Designing a minibinder against a C-type cytochrome

The target was a C-type cytochrome from Pseudomonadota, possibly one domain of the full protein.

Target sequence: MMPDCLKRLRGLVLAFAACNAYAIEPVKVTLEFQPDPDNGRYVFEICARCHLPEAWGDKEGNYPQLAGQHVNVLMKQLLDIRTGHRDNPTMLPFVQERTIGGYQNLVDVVAYISTLPMAPIHSQGPWPDPDSAEYRQGMRLYQAKCSGCHGASGEGVDAAHYPRLQGQHFSYMKRQALSVREGLRKVDPAMTAVLDALSDDELEKVLSYISYLPVPREDLAPSAEWRNPDFQ

Starting binder, 88 residues: MNYKIIVEFKGEEYESDVDEFVDIIEEFKDEGAEEFYNKLEEMIDEFEEKYEDEDLSDEEYEEKFEEAMIEFILIQMIEYSKLNKKKK

In silico complex, binder last:
């Protein structure tokens, strides 16, 4: 099979040789899993001990909301923690093969989480008033520093691995951002550069603004009293 | 097995399994894929060194190699996205 494909490739190689001057990586590899959310449900029992059965995390900021987060963002973050490209001492034991199993189980649990509705209520920052100077400064900082990657409403970009920020707990975002700036956590260098460019005051204002970004109603659970029926 | 590997090179797509993937990349190394091939060979060398003193059955060894290859491919997908993203 492969030799015949390579013979056809010879003609296409000539066509693309003139364009190769602009490509950094000419080989694109895609891994397409067949996700099994039913298996993911059982794997999720480990995660639910901290992120809770709804995957809403906690308002105190110890555990982030995972519900509504992009599948490829979650997969990349778990892979990065497992391989040491992202420091997360709290999560590291739970992504190891001996605890969660192979990569199929990571795919399955992320697929399961993607079926869960987002929290209608989350931790929010101290400046709710859109007419306040602090809110407006946070808004301007977000537009200048953050929206190019995370979108105008904090919706993120699945294919680019930019996290959804809308609906995430203010307390978690603040704890994580301060940890990154203090060198206690390693994350993507581009994100580190953005966080390092902000003063403590600017950081709190922008994170407060983010915490008031709207979440589409169709993505939310019906009420704050909704409970995951798979854990009843 | 609940996954498939798709290699795209110079406008052609190749569906493969883990074993075929190595062969596909090797076939391309002299056609512009040398840097990718070198990364793949480096991962394989690191894998072989990691398990050279382990007492694994053939089946256990193959399972660990499949997991290492999946990990390599997942990392390359992330790096491809970074390298080929348009600058702003």
């Amino acid at each position: 099979m492969m030799p015949d494909c390579l013979k056809r490739l010879r003609g296409l190689v000539l066509a693309f040789a003139a364009c190769n001057a602009y490509a950094i990586e000419p080989v694109k590899v895609t891994l397409e899993f067949q996700p099994d959310p039913d298996n993911g449900r059982y794997v999720f029992e480990i995660c639910a001990r901290c992120h809770l059965p709804e995957a809403w995390g906690d308002k105190e900021g110890n555990y982030p909301q995972l519900a509504g987060q992009h599948v490829n963002v979650l997969m990349k973050q778990l892979l990065d923690i497992r391989t040491g490209h992202r420091d997360n001492p709290t999560m590291l034991p739970f992504v190891q093969e001996r605890t969660i199993g192979g990569y199929q189980n990571l795919v399955d649990v992320v697929a399961y989480i993607s079926t869960l509705p987002m929290a209608p209520i989350h931790s929010q920052g101290p400046w709710p008033d859109p007419d306040s100077a602090e809110y407006r400064q946070g808004m301007r900082l977000y537009q200048a520093k953050c929206s190019g990657c995370h979108g105008a409403s904090g919706e993120g970009v699945d294919a680019a691995h930019y996290p959804r920020l809308q609906g995430q707990h203010f307390s978690y975002m603040k704890r994580q951002a301060l940890s990154v700036r203090e060198g206690l956590r390693k994350v993507d260098p581009a994100m580190t550069a953005v966080l390092d460019a902000l003063s403590d005051d600017e950081l709190e204002k922008v994170l407060s603004y983010i915490s008031y970004l709207p979440v589409p109603r169709e993505d939310l659970a019906p009420s704050a009293e909704w409970r995951n029926p798979d854990f009843q | 097995m609940n996954y498939k590997i798709i290699v795209e090179f110079k406008g052609e797509e190749y569906e493969s399994d883990v074993d075929e993937f190595v062969d596909i990349i090797e076939e391309f190394k002299d056609e512009g894929a040398e840097e990718f091939y070198n990364k793949l060979e480096e991962m394989i060398d690191e894998f072989e060194e990691k398990y050279e003193d382990e007492d694994l059955s053939d089946e256990e060894y193959e399972e660990k190699f499949e997991e290492a290859m999946i990990e390599f491919i997942l990392i390359q997908m992330i790096e491809y996205s970074k390298l080929n993203k348009k600058k702003k």

All structures and outcomes described here were computed predictions, and none was measured.

Trial 1. When G11N, I25E and I78Q were made together in the starting binder, it was predicted to bind far worse. G11 had sat in a loop without lasting target contact, while I25 in helix 1 and I78 in helix 3 had only grazed target V27 and D80, respectively. The variant could not be placed on the target with confidence, a result these light contacts did not explain. Replacing a loop glycine and making two hydrophobic positions polar may have disturbed the binder's own fold, but no single substitution could be blamed. The starting binder remained the parent sequence, the best design so far and the basis for the next trial.

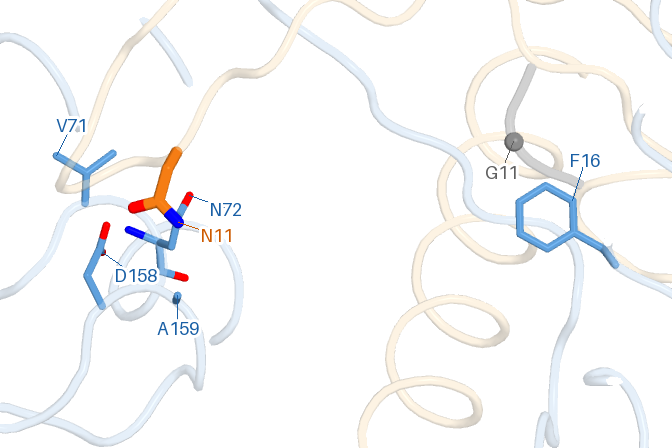
G11N, with the variant laid onto the earlier pose near target F16, V71, N72, D158 and A159; close-ups show the old side chain in gray, the new one in orange and target residues in blue. In every panel, a dashed line is a polar contact in that particular model; some don't hold up in repeat predictions, and the text doesn't count them.

Trial 2. The variant with K4N, Y14I and F36I behaved in the predictions much like the parent sequence. In strand 1, N4 lost the lysine's salt bridge to target E32 but kept the backbone hydrogen bond, which does not require a particular side chain. In strand 2, I14 gave up the tyrosine's faint contact with target C5 and L9. In helix 2, I36 still rested against target V27 but no longer against V29. Elsewhere, binder E8 gained a salt bridge to target K28 as binder K39 lost one to target E25, so gains may have offset losses. The substitutions were not kept.

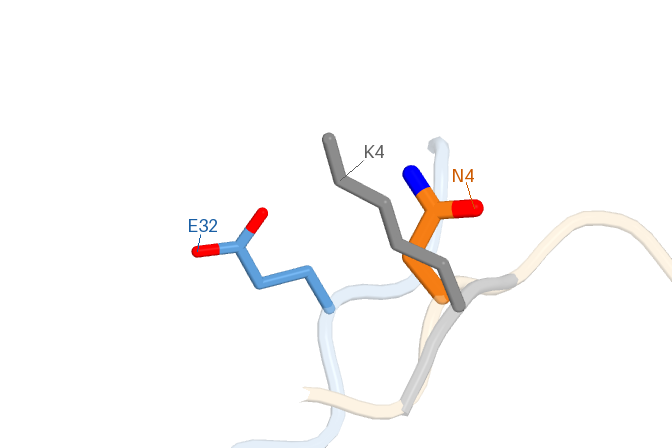
K4N beside target E32, with the old binder laid onto the new pose.

Trial 3. Swapping in E31Y left the binder with far stronger predicted binding. The glutamate at this loop position had made no consistent contact, and the tyrosine only brushed target L14 and A17. An aromatic ring plausibly suited these nonpolar residues better than a carboxylate, although so light a touch hardly accounted for the size of the gain. Changes elsewhere may have contributed: binder K10 gained a backbone hydrogen bond to target E25, and binder E8 a salt bridge to target K28. Binder Y80 moved from target E25 to P26, and the K39 salt bridge was lost. The E31Y variant became the parent sequence.

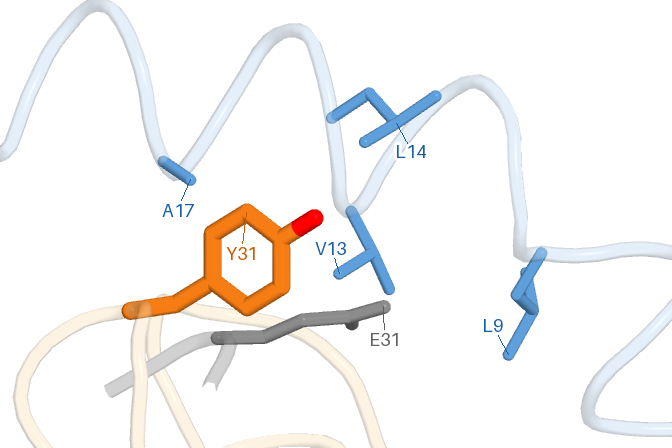
E31Y with target L9, V13, L14 and A17.

Trial 4. Against the target, the variant carrying I78Y, S81V and K86R, all in helix 3, was predicted to perform worse than the parent sequence. The binder shifted its pose. Y78 left the isoleucine's contact with target K76 and lay against H161, making a backbone hydrogen bond there. The serine at 81 had skimmed target H161, whereas the valine met V71 and V107 and made a backbone hydrogen bond to N72. Position 86 stayed clear of the target with either side chain. The new contacts apparently did not repay the loss of the E8 salt bridge and the K10 hydrogen bond, and the variant was dropped.

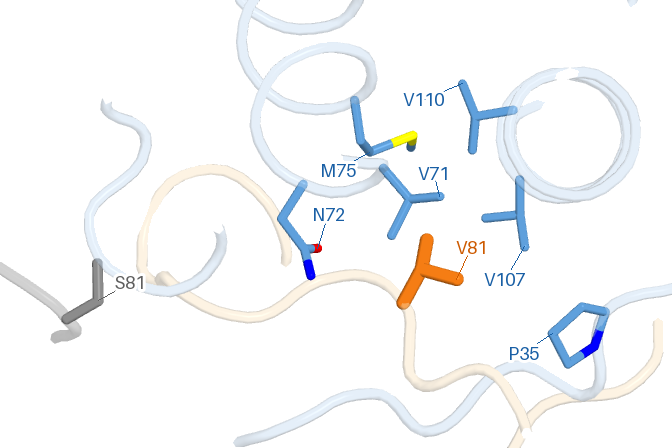
S81V among target P35, V71, N72, M75, V107 and V110, with the old binder laid onto the new pose.

Trial 5. With K10N, F36L and I78H, predicted binding deteriorated sharply from that of the parent sequence. In its loop, K10 had lain against target F16 and made the backbone hydrogen bond to E25, and N10 did neither. L36 kept only a trace of the phenylalanine's contact with target V29, and H78 traded packing on target K76 for a glancing contact with H161. The pose moved, and binder E67 lost its hold on target G102 and Y103. With losses at several sites, the cause could not be assigned from this trial, and nothing was carried forward.

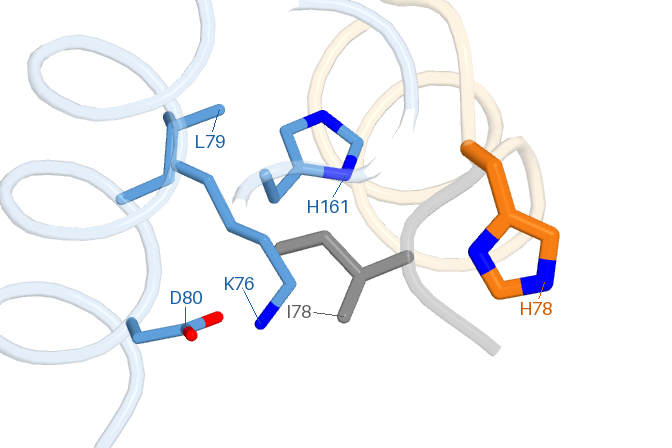
I78H with target K76, L79, D80 and H161.

Trial 6. When it came to I78Y alone, predicted binding stayed about where it was. The tyrosine preserved the isoleucine's contact with target K76 and extended to L79 and H161. There was evidently room for a large aromatic ring, but the wider contact brought no clear benefit. The result also suggested that I78Y alone had not caused the decline in trial 4. The parent sequence kept I78.

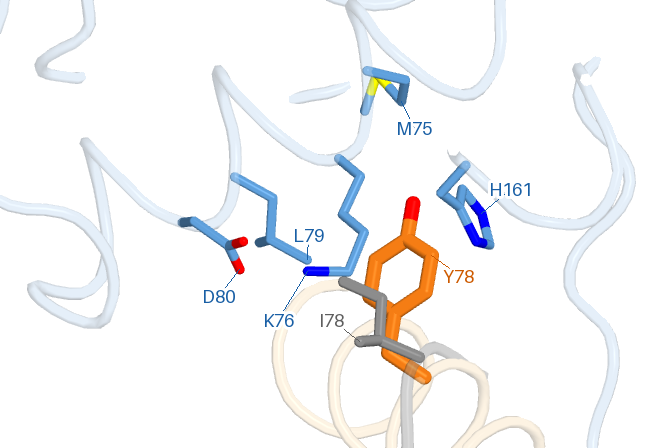
I78Y with target M75, K76, L79, D80 and H161.

Trial 7. When K10N was made by itself, the binder was predicted to bind far worse. The asparagine still touched target F16, but the backbone hydrogen bond to target E25 disappeared. Lysine's length and positive charge may have helped seat this loop beside the acidic E25, which a short, neutral amide would do less well. This substitution could by itself have accounted for a loss like that in trial 5. K10 was retained.

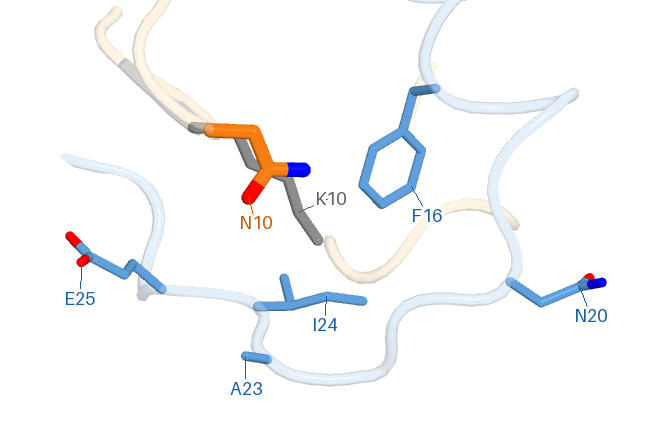
K10N with target F16, N20, A23, I24 and E25.

Trial 8. Variant E67T behaved as a severely compromised binder in the predictions. In helix 3, E67 had packed against target G102 and hydrogen bonded to the backbone of Y103, despite lying near the like charge of target E97. The threonine did no more than graze E97. Binder E71 also lost contact with target T83, and binder K85 with target A160. The glutamate's reach to the target backbone was probably worth more than any relief from charge repulsion, and E67 stayed.

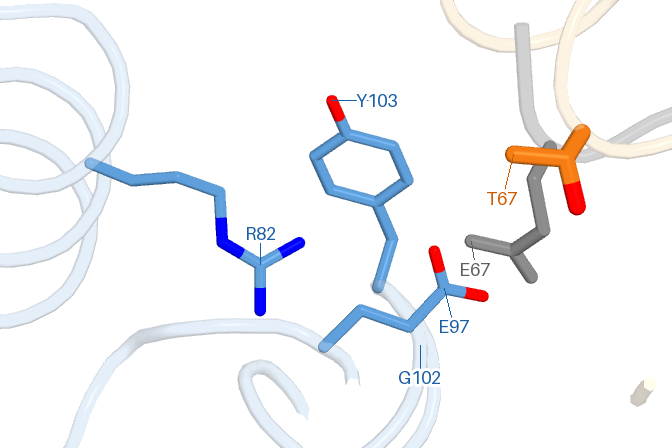
E67T with target R82, E97, G102 and Y103.

Trial 9. Swapping in K10D gave a binder predicted to be much weaker. The aspartate lost both the packing against target F16 and the hydrogen bond to E25, and a new contact between binder F9 and target I24 did not compensate. A negative charge would be poorly suited to the neighbourhood of E25, but neutral asparagine had also fared badly. The shared cause was therefore more likely the loss of lysine's long, positive side chain. The parent sequence was unchanged.

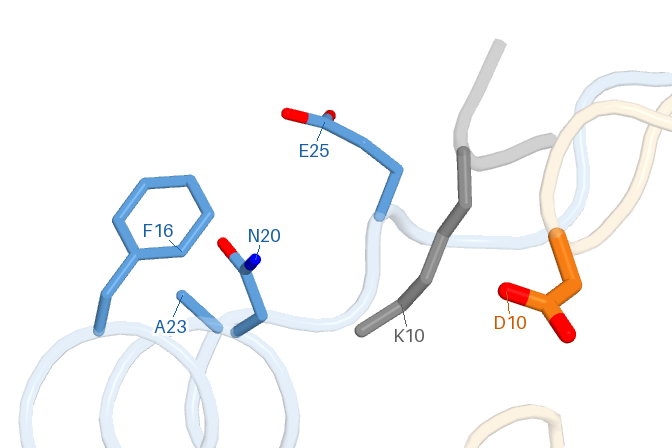
K10D with target F16, N20, A23 and E25.

Trial 10. Against the target, the I73A variant was predicted to perform far worse than the parent sequence. From helix 3, I73 had packed against V29 and L31 on the target's strand, and with alanine no reliable pose emerged. A methyl group probably left a gap in this hydrophobic patch, beside the backbone pairing between the two proteins. I73 was kept.

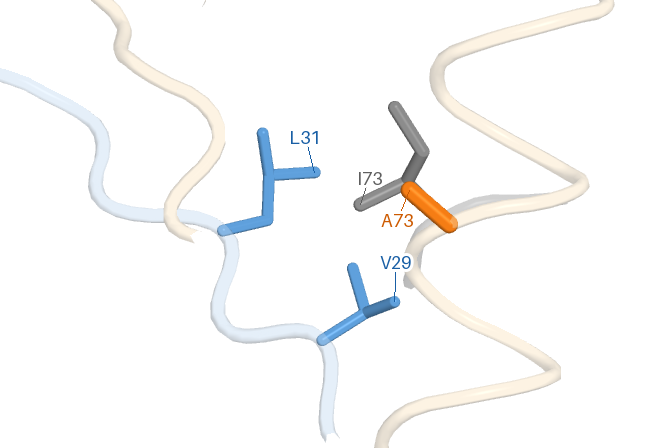
I73A with target V29 and L31.

Trial 11. With K82E, predicted binding declined relative to the parent sequence. The lysine in helix 3 had made no persistent target contact, while the glutamate came close to target D188. In this setting the substitution appeared to add repulsion between like charges without a favorable contact to balance it. The variant was set aside.

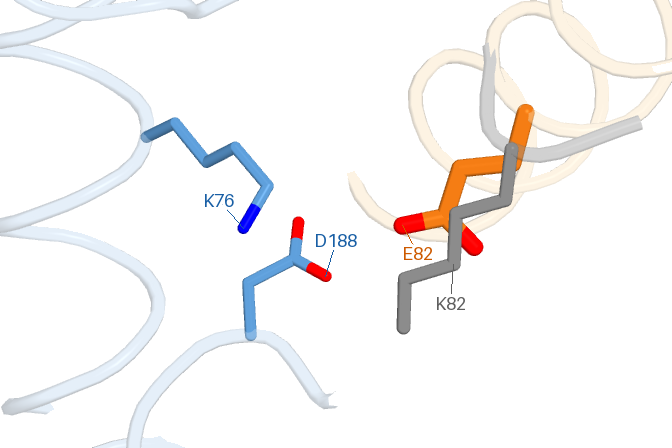
K82E with target K76 and D188.

Trial 12. As for K4E, I70L and L74F together, predicted binding became far worse. K4 had paired with target E32 through the backbone and rested against it. In helix 3, I70 had contacted target L31, F33 and Y103, and L74 had contacted target L31, L79 and Y103. The variant had no dependable pose. An acid facing E32 could have been repelled, and changes in branching and bulk could have spoiled a close hydrophobic fit, but the trial did not separate these possibilities. None of the substitutions was adopted.

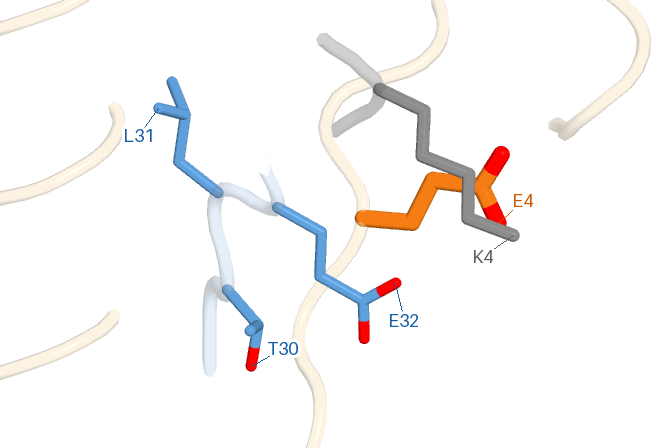
K4E with target T30, L31 and E32, the variant laid onto the earlier pose.

Trial 13. When I78Y, S81V and K82E were made together, the binder was predicted to bind better. Y78 kept the contact with target K76, added N72, L79 and H161, and hydrogen bonded to N72. V81 replaced the serine's light touch with packing against target A160 and H161. Unlike the lysine, E82 lay against target K76 and hydrogen bonded to H161, although it was near D188. Binder M77 also gained contact with target V29. Separately, I78Y had been neutral and K82E harmful, while I78Y and S81V had lost ground alongside K86R. The benefit thus seemed to belong to the combination, perhaps because the valine settled the helix where its neighbours could form hydrogen bonds. This variant became the parent sequence.

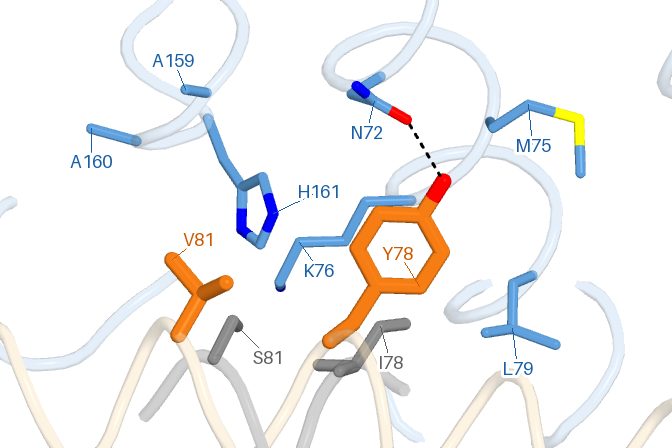
I78Y and S81V with target N72, M75, K76, L79, A159, A160 and H161.

Trial 14. Variant K85I behaved in the predictions as a much poorer binder. Near the end of helix 3, K85 had hydrogen bonded to the backbone of target A160 and packed against A160 and Y162. Isoleucine has no side-chain donor, and in a shifted pose it lay among target F33, P35, V71, M75 and V107. Binder M1 lost its contacts with target F33 and Q104, and binder N2 its hydrogen bond to Q104. The lysine had probably helped fix the binder's position, a role that the new hydrophobic contacts did not replace. K85 was retained.

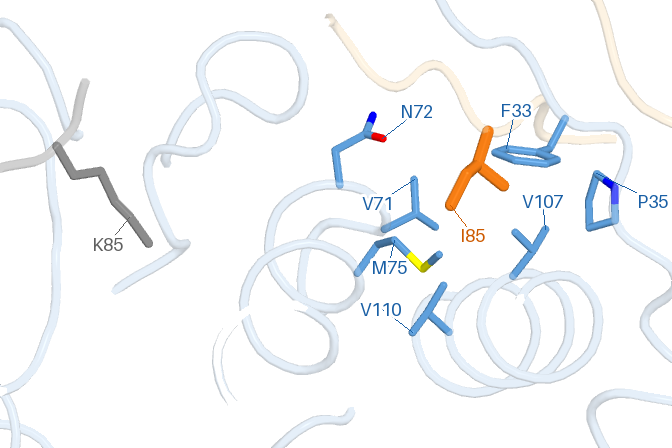
K85I among target F33, P35, V71, N72, M75, V107 and V110, with the old binder laid onto the new pose.

Trial 15. Swapping in F36I left predicted binding about equal to that of the parent sequence. The phenylalanine had covered target V27 and V29, whereas the isoleucine only grazed V29. Binder Y31 gained contact with target A18, while the E8 salt bridge and the contact of binder Y80 with target P26 were lost. As in trial 2, the aromatic ring at 36 appeared dispensable, but removing it offered no advantage, so F36 stayed.

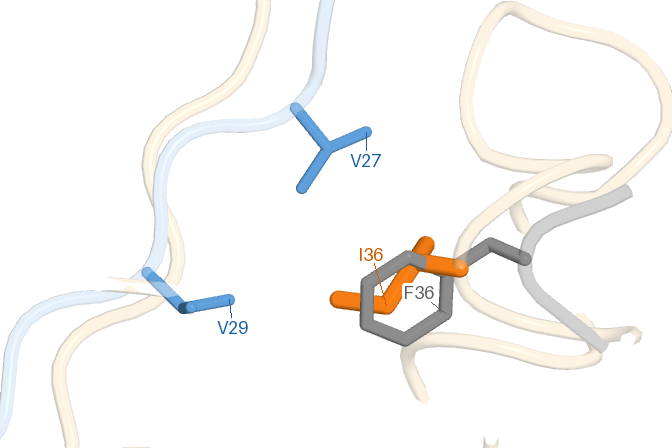
F36I with target V27 and V29.

The best design was the one from trial 13, carrying E31Y, I78Y, S81V and K82E. It was predicted to bind far better than the starting binder, with a confidently modelled interface.

Final sequence: MNYKIIVEFKGEEYESDVDEFVDIIEEFKDYGAEEFYNKLEEMIDEFEEKYEDEDLSDEEYEEKFEEAMIEFILIQMYEYVELNKKKK

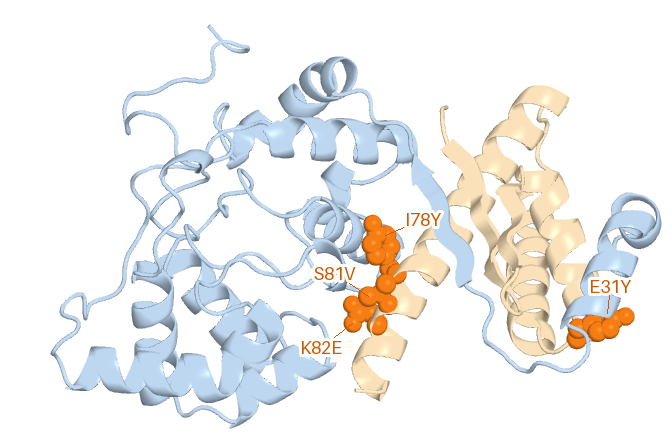
The whole final complex, with the target in pale blue, the binder in pale orange and side chains that differ from the start as orange spheres.

The predictions favored a binder that paired its backbone at positions 2, 4, 6 and 8 with target Q34, E32, T30 and K28, and laid hydrophobic side chains against the adjoining surface. I70, I73, L74 and M77 covered the patch formed by target V29, L31, F33, L79 and Y103, with the clearest evidence for keeping bulk at 73. Around that core, the predictions favored long, charged side chains: lysine at 10 near target N20 and E25, glutamate at 67 reaching the backbone of target Y103, and lysine at 85 reaching the backbone of target A160. They also preferred tyrosine to glutamate at 31, and favored Y78, V81 and E82 as a set against target N72, K76, A160 and H161. Position 36 tolerated isoleucine in place of phenylalanine. The changes to avoid were shortening the side chains at 10, 67 or 73, placing isoleucine at 85, and introducing an acid at 82 without its accompanying substitutions.